The target was a DUF3783 domain-containing protein from Clostridium, or possibly one domain of it, and the binder was a 67-residue minibinder. Every structure and every effect on binding described here was computed, not measured.

Target sequence: MLENSKCVLAYKLSDEELEKLKIANLKIVKLEPEMWDMKIKDIIDGFRFEKYKSDMPEEKFIIFNNCESQELHKIISLVRSEIKGGILATVTPTTREWTLEFLLKHLIRERDFMSRN

Starting binder: GEIELNVTEKERQAFKEYVKSQPDRMLIEIFGSKDELIEVYEKKVIVDGKDYLLSVNKKSVRLIPLN

A model of the two together, with the target as the first chain:
Amino acid sequence: MLENSKCVLAYKLSDEELEKLKIANLKIVKLEPEMWDMKIKDIIDGFRFEKYKSDMPEEKFIIFNNCESQELHKIISLVRSEIKGGILATVTPTTREWTLEFLLKHLIRERDFMSRN
Amino acid sequence: GEIELNVTEKERQAFKEYVKSQPDRMLIEIFGSKDELIEVYEKKVIVDGKDYLLSVNKKSVRLIPLN
């Protein structure tokens, strides 16, 4: 895509969870481990590369792109009413430039850092 | 690796306000295992010619190497 479309990026959700994610009323972009070396912006735009990598995270991620900040808290509440566990986060101008692997591992490190207390 | 800065709470707040004021700032909102909102304010910075992510959460100020 040539523009920064409103969407939600979903990693390692089951088919049932993907169906439930439709409550957010957003375009769903399914993330696959094979996208590990792709930049987030390129994944959102629909480009695809096929490279295998076995050490990608096993956790669920739901990552919102270009959602209005006043609506985001409502969307997160709706999603959490149906989908438990995993990490929810947002795409930013900086993280759009990261690879999928770097982003997902960064999110895990930040959550784990905060939970070590 | 990651460098955690030894800062006072006053200094941490100053870093947080600096990042929040930047047009290229990033806010990562994470909802993890405790259902608590984790907010991380981040901005790319250059220190001694190397790219880092200046990362501020409510516990710490860190420099995370970028590539």

The site lay in the target's C-terminal half, where a short strand, I87 to T90, ran among helices. One helix carried L72, I76, V79 and R80. Beyond the strand came T92 to T95 and W98, then a helical stretch presenting F102, H106, L107, E110, R111, F113 and M114. The starting binder, which served as the first reference, could not be placed on the target with confidence.

The first variant carried L53S, exchanging a leucine in the binder's third strand, with no assignable target partner, for a small polar residue. Honestly, it looked like a wash in the prediction. The variant could not be placed reliably either, and the reference stood.

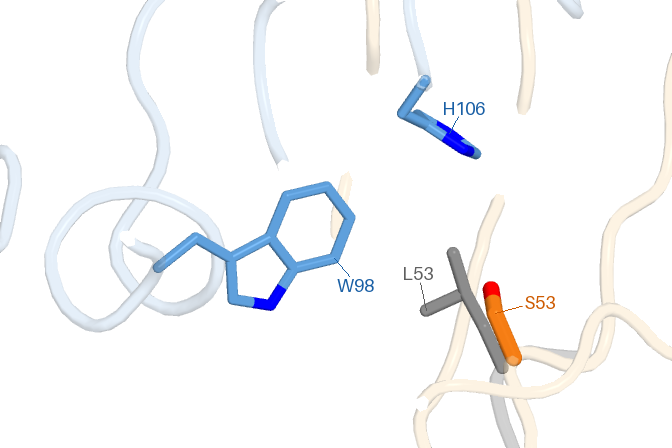
L53S beside target W98 and H106, with the old side chain in gray, the new one in orange and target residues in blue. Each close-up shows one of several predicted models, with close polar atoms joined by dashes; the text follows the consensus of the predictions, so the two can differ.

S55Y put a bulky aromatic on the same strand, where the serine's contacts were likewise unknown. This variant was predicted to leave the binder less able to bind. With neither complex well defined, no contact could explain the drop.

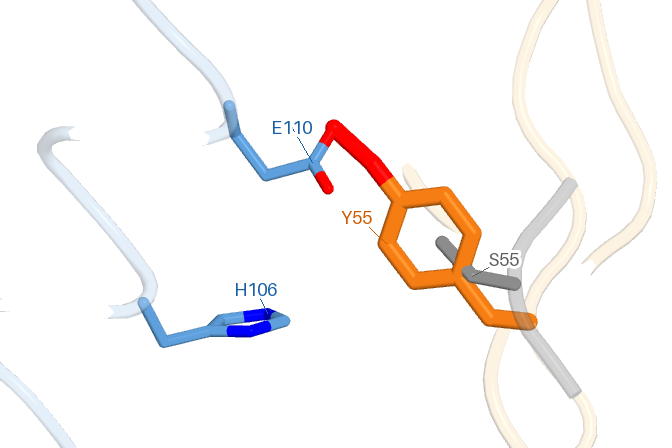
S55Y with target H106 and E110.

I30K brought a positive charge to the first strand, replacing an isoleucine with no established partner. The model suggested that recognition was essentially unaffected. The docking stayed uncertain, and the isoleucine was kept.

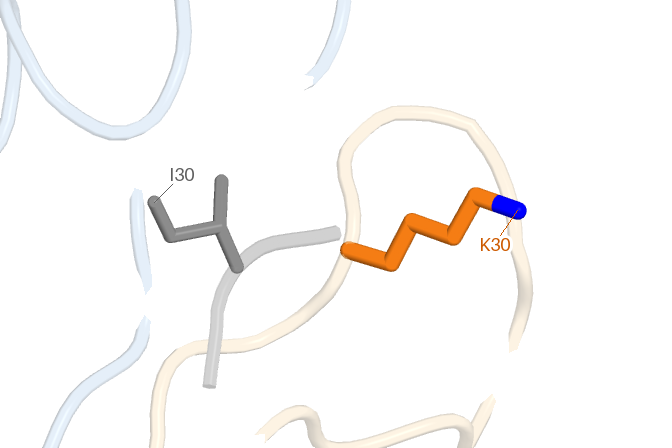
I30K, with the old binder laid onto the new pose and no target residue near enough to draw.

L27S trimmed another first-strand hydrophobe whose surroundings were unresolved. The computed verdict was affinity-neutral, and again no dependable complex emerged.

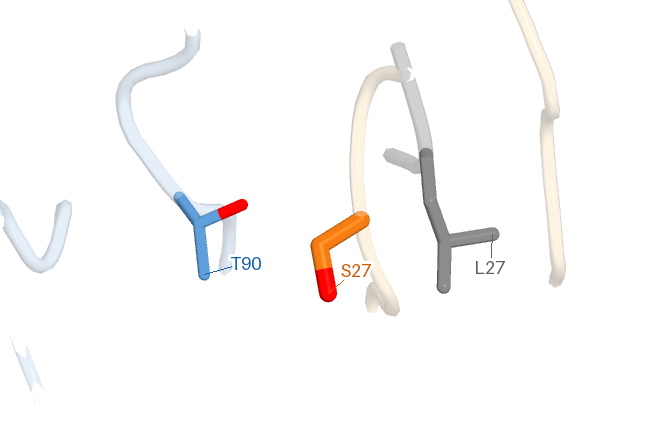
L27S with target T90.

Next door, M26L replaced a flexible methionine, also without defined contacts, with a branched side chain of similar size. It was predicted to be on par with the reference and remained unplaced. Such ties between undocked designs said little about what a position would tolerate within an interface.

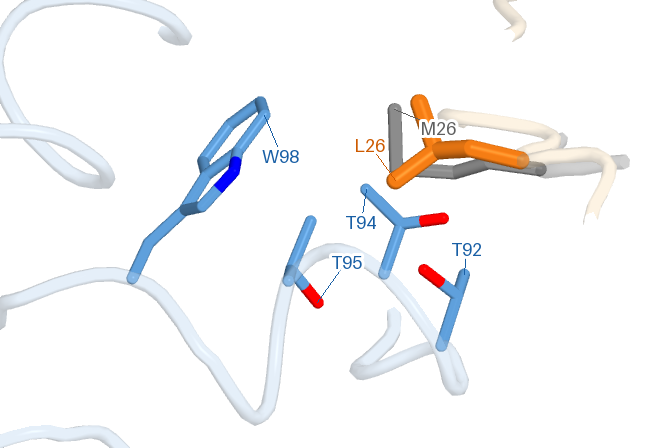
M26L with target T92, T94, T95 and W98.

I30F exchanged the first-strand isoleucine, still without a known partner, for an aromatic ring. This looked like a very large improvement in predicted binding, and it became the reference. The binder now had a definite pose, with F30 lying against target I87, E110, R111 and M114. The ring probably bridged the target's strand and helix, covering both the hydrophobic residues and the aliphatic stems of the charged ones. Neither isoleucine nor lysine offered so broad a nonpolar face.

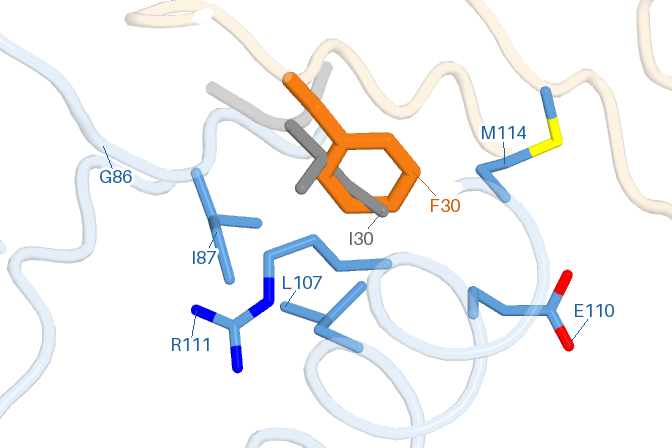
I30F, with the old binder laid onto the new pose, among target I87, L107, E110, R111 and M114.

L66I moved the branch point of a leucine near the binder's C-terminus that rested on target W98 and F102. The variant was predicted to bind less well. I66 kept F102 but lost W98, suggesting that leucine's shape was better suited to spanning both rings. New hydrogen bonds from binder D24 to target T94 evidently did not compensate.

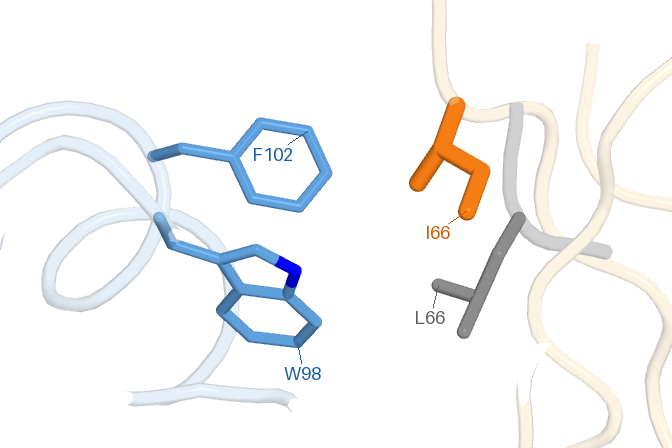
L66I with target W98 and F102.

D24H altered the binder loop just before the first strand, where the aspartate sat against target P93. The model suggested that it severely hindered recognition. The histidine merely grazed target T92, P93 and T94, while binder M26 came off target T95 and binder E29 off target I76. The larger ring may have fitted poorly there, although L66I had shed those same neighboring contacts, so they hardly explained the size of the drop.

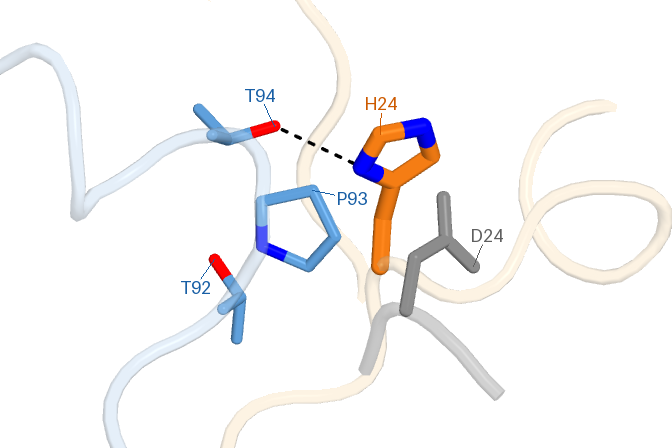
D24H with target T92, P93 and T94.

I64V removed one carbon from a fourth-strand residue that only brushed target H106 and E110. It came out as affinity-reducing in the calculation. The valine made no lasting contact with the target, so the isoleucine's extra reach may have mattered, either directly or by supporting its neighbors in the sheet.

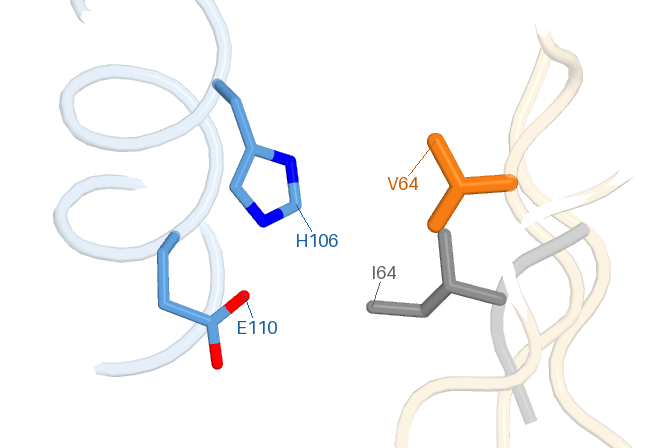
I64V with target H106 and E110.

V40K placed a lysine in the second strand, where the valine had been in glancing contact with target E110. This was predicted to be a far poorer binder than the reference, and it no longer docked convincingly. An opposite charge near a glutamate might seem attractive, but the long, charged side chain perhaps had no room, or disturbed the binder's own packing.

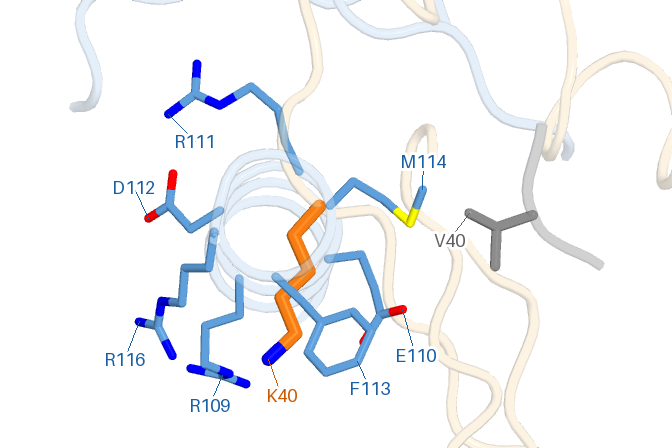
V40K in a superposed view with target R109 to M114 and R116.

L53V shortened the third-strand leucine, which in the docked reference lay against target W98 and H106. Frankly, the prediction looked like a step backward. Valine retained W98 but no longer reached H106, so length seemed to count. The more drastic L53S had presumably gone unpunished because there was then no settled interface to damage.

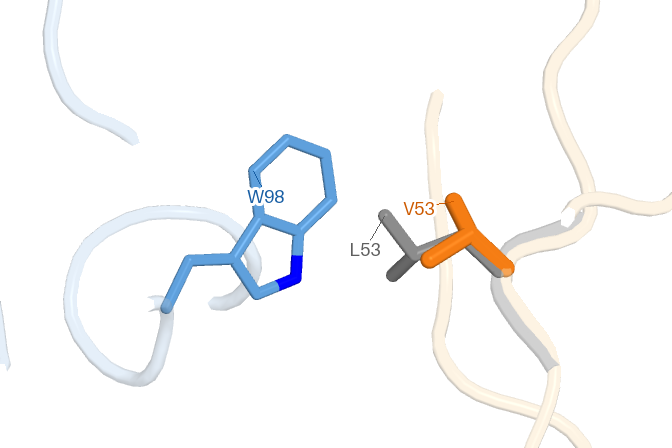
L53V, with the old binder laid onto the new pose, beside target W98.

M26T substituted a short, polar, beta-branched residue for the methionine that stretched across target T92 and T95. The variant was expected to be much less able to bind, and the defined pose disappeared. Threonine probably could not fill the space the methionine had occupied. The earlier tie with M26L was no contradiction, since leucine kept the nonpolar bulk and had been tried only before the binder docked.

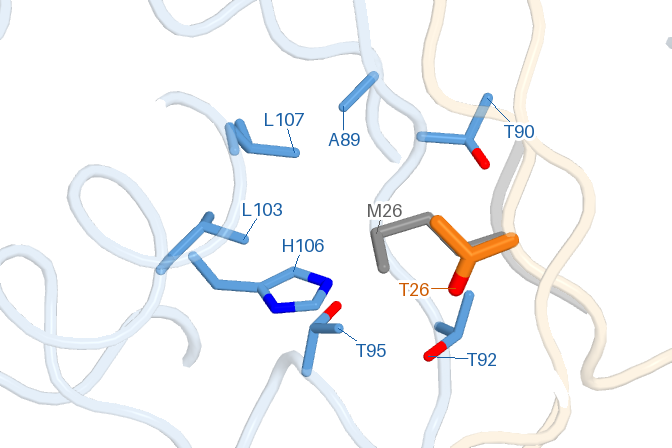
M26T in a superposed view with target A89, T90, T92, T95, L103, H106 and L107.

R25V replaced the loop arginine at the entrance to the first strand, which made only slight contact with target T90 and T92. The model suggested that it enhanced recognition, and it joined I30F in the reference. The valine touched the same threonines just as lightly, so local contacts did not explain the gain. Elsewhere, binder I28 settled against target E110 and binder K59 against target N117, while binder E29 left target I76 and binder F31 lost target V79 and its backbone hydrogen bond to target G86. Valine's preference for an extended backbone may have helped to seat the strand.

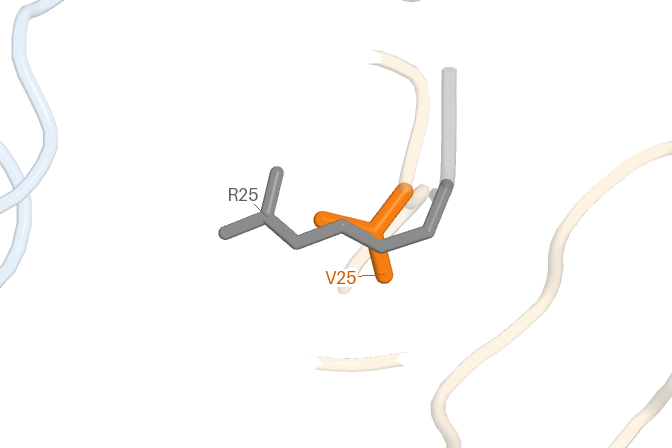
R25V, with no target residue near enough to draw.

E29I removed a first-strand glutamate that formed a salt bridge with target R80 and a main-chain hydrogen bond with target L88. The swap was computed to be affinity-enhancing and was carried into the reference. I29 preserved the bond to L88 and nestled against target I76. Binder F31 regained target V79, binder M26 reached target W98, and R80 found a partner in the backbone of binder D35. A strand-favoring hydrophobe was apparently worth more here than the salt bridge, perhaps because an exposed ion pair gains little over staying hydrated.

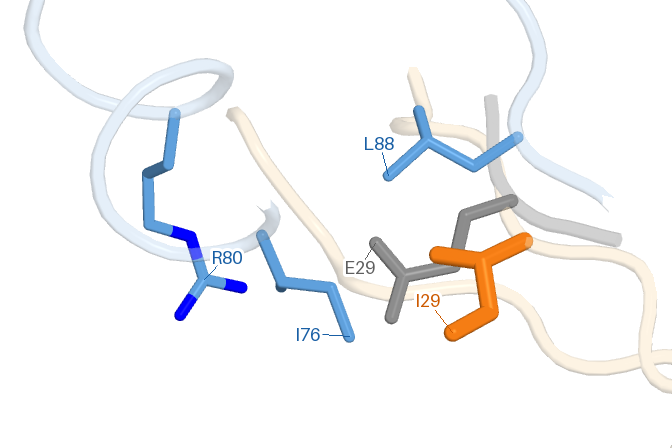
E29I with target I76, R80 and L88.

I38N made a second-strand position polar where the isoleucine leaned on target M114. It was predicted to bind about as well as the reference, which stayed unchanged. The asparagine only skimmed M114, but several other binder residues, F30 among them, also covered that methionine, which may have made this contact dispensable.

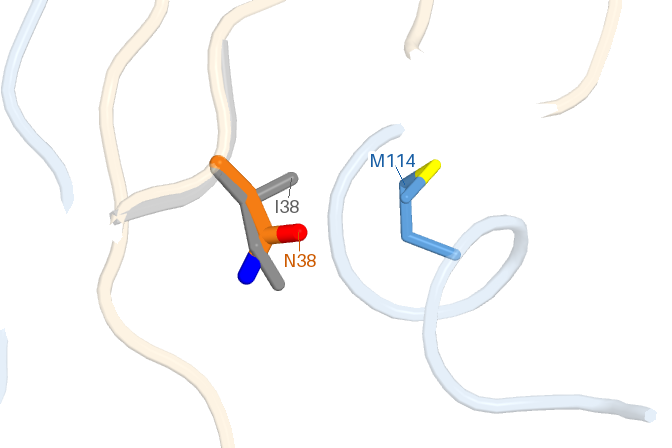
I38N with target M114.

L27F enlarged a first-strand residue that held target T90 through backbone hydrogen bonds. In the prediction, this looked like a setback. The bonds survived and the ring reached target L72, but binder I28 lost its contact with target E110. The extra bulk may have nudged the strand out of its best position, a cost that the undocked L27S variant could not have revealed.

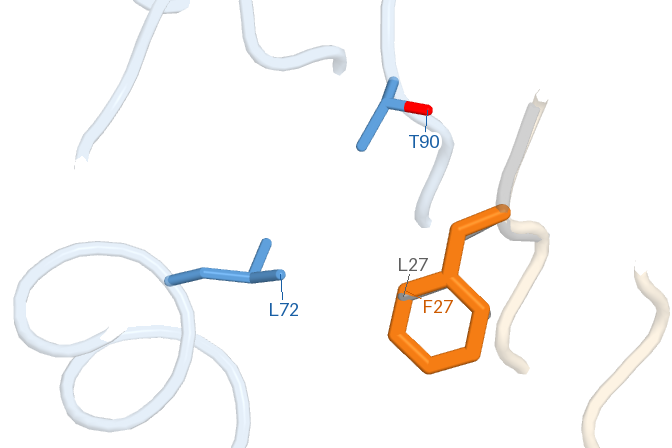
L27F with target L72 and T90.

S60Y put a large ring in the fourth strand, where the serine sat against target F113. The variant was predicted to be just as able to bind, and it was not adopted. The tyrosine touched both F113 and the target's terminal N117. Meanwhile, binder K59 traded its hydrogen bond to the F113 backbone for one to the N117 backbone and let go of target M114, so gains and losses probably cancelled.

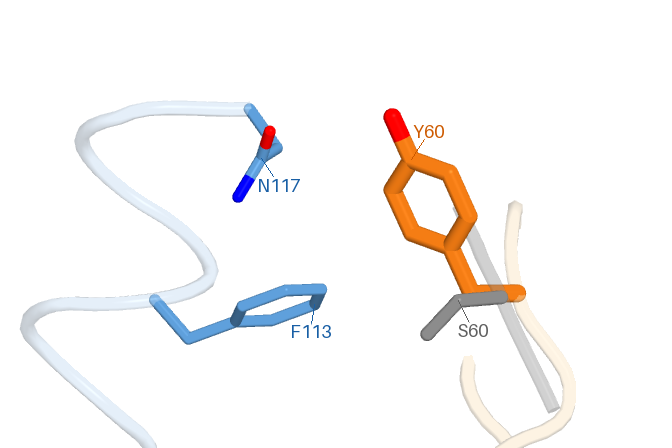
S60Y with target F113 and N117.

The best design therefore combined I30F, R25V and E29I. It was predicted to bind far better than the starting design, with a confidently modelled interface.

Final binder: GEIELNVTEKERQAFKEYVKSQPDVMLIIFFGSKDELIEVYEKKVIVDGKDYLLSVNKKSVRLIPLN

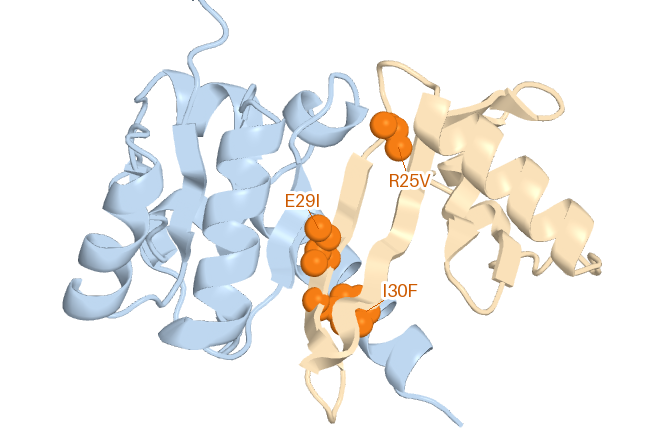
The final complex, with the target in pale blue, the binder in pale orange and the side chains that differ from the start as orange spheres.

Taken together, the predictions favored a binder strand that paired with the target's strand, through the backbones of binder positions 27 and 29 to target T90 and L88, with nonpolar side chains on both faces. Above all, they favored phenylalanine at binder position 30, between target I87 and the helix bearing E110, R111 and M114. They also preferred isoleucine at 29 against target I76, methionine at 26 across target T92, T95 and W98, and valine over arginine at 25.

The rest of the binder's sheet did best with leucine at 53 reaching target W98 and H106, and with isoleucine at 64, while the nearby leucine at 66 spanned target W98 and F102. Target E110 had polar partners in binder S55 and R62, although binder E2 and E42 remained close to it with the same charge, and neither was tested. Binder positions 38 and 60 were forgiving of the swaps tried. The predictions argued against shortening or rebranching the hydrophobes at 26, 53, 64 and 66, adding a ring at 24, 27 or, less certainly, 55, and placing a lysine at 40.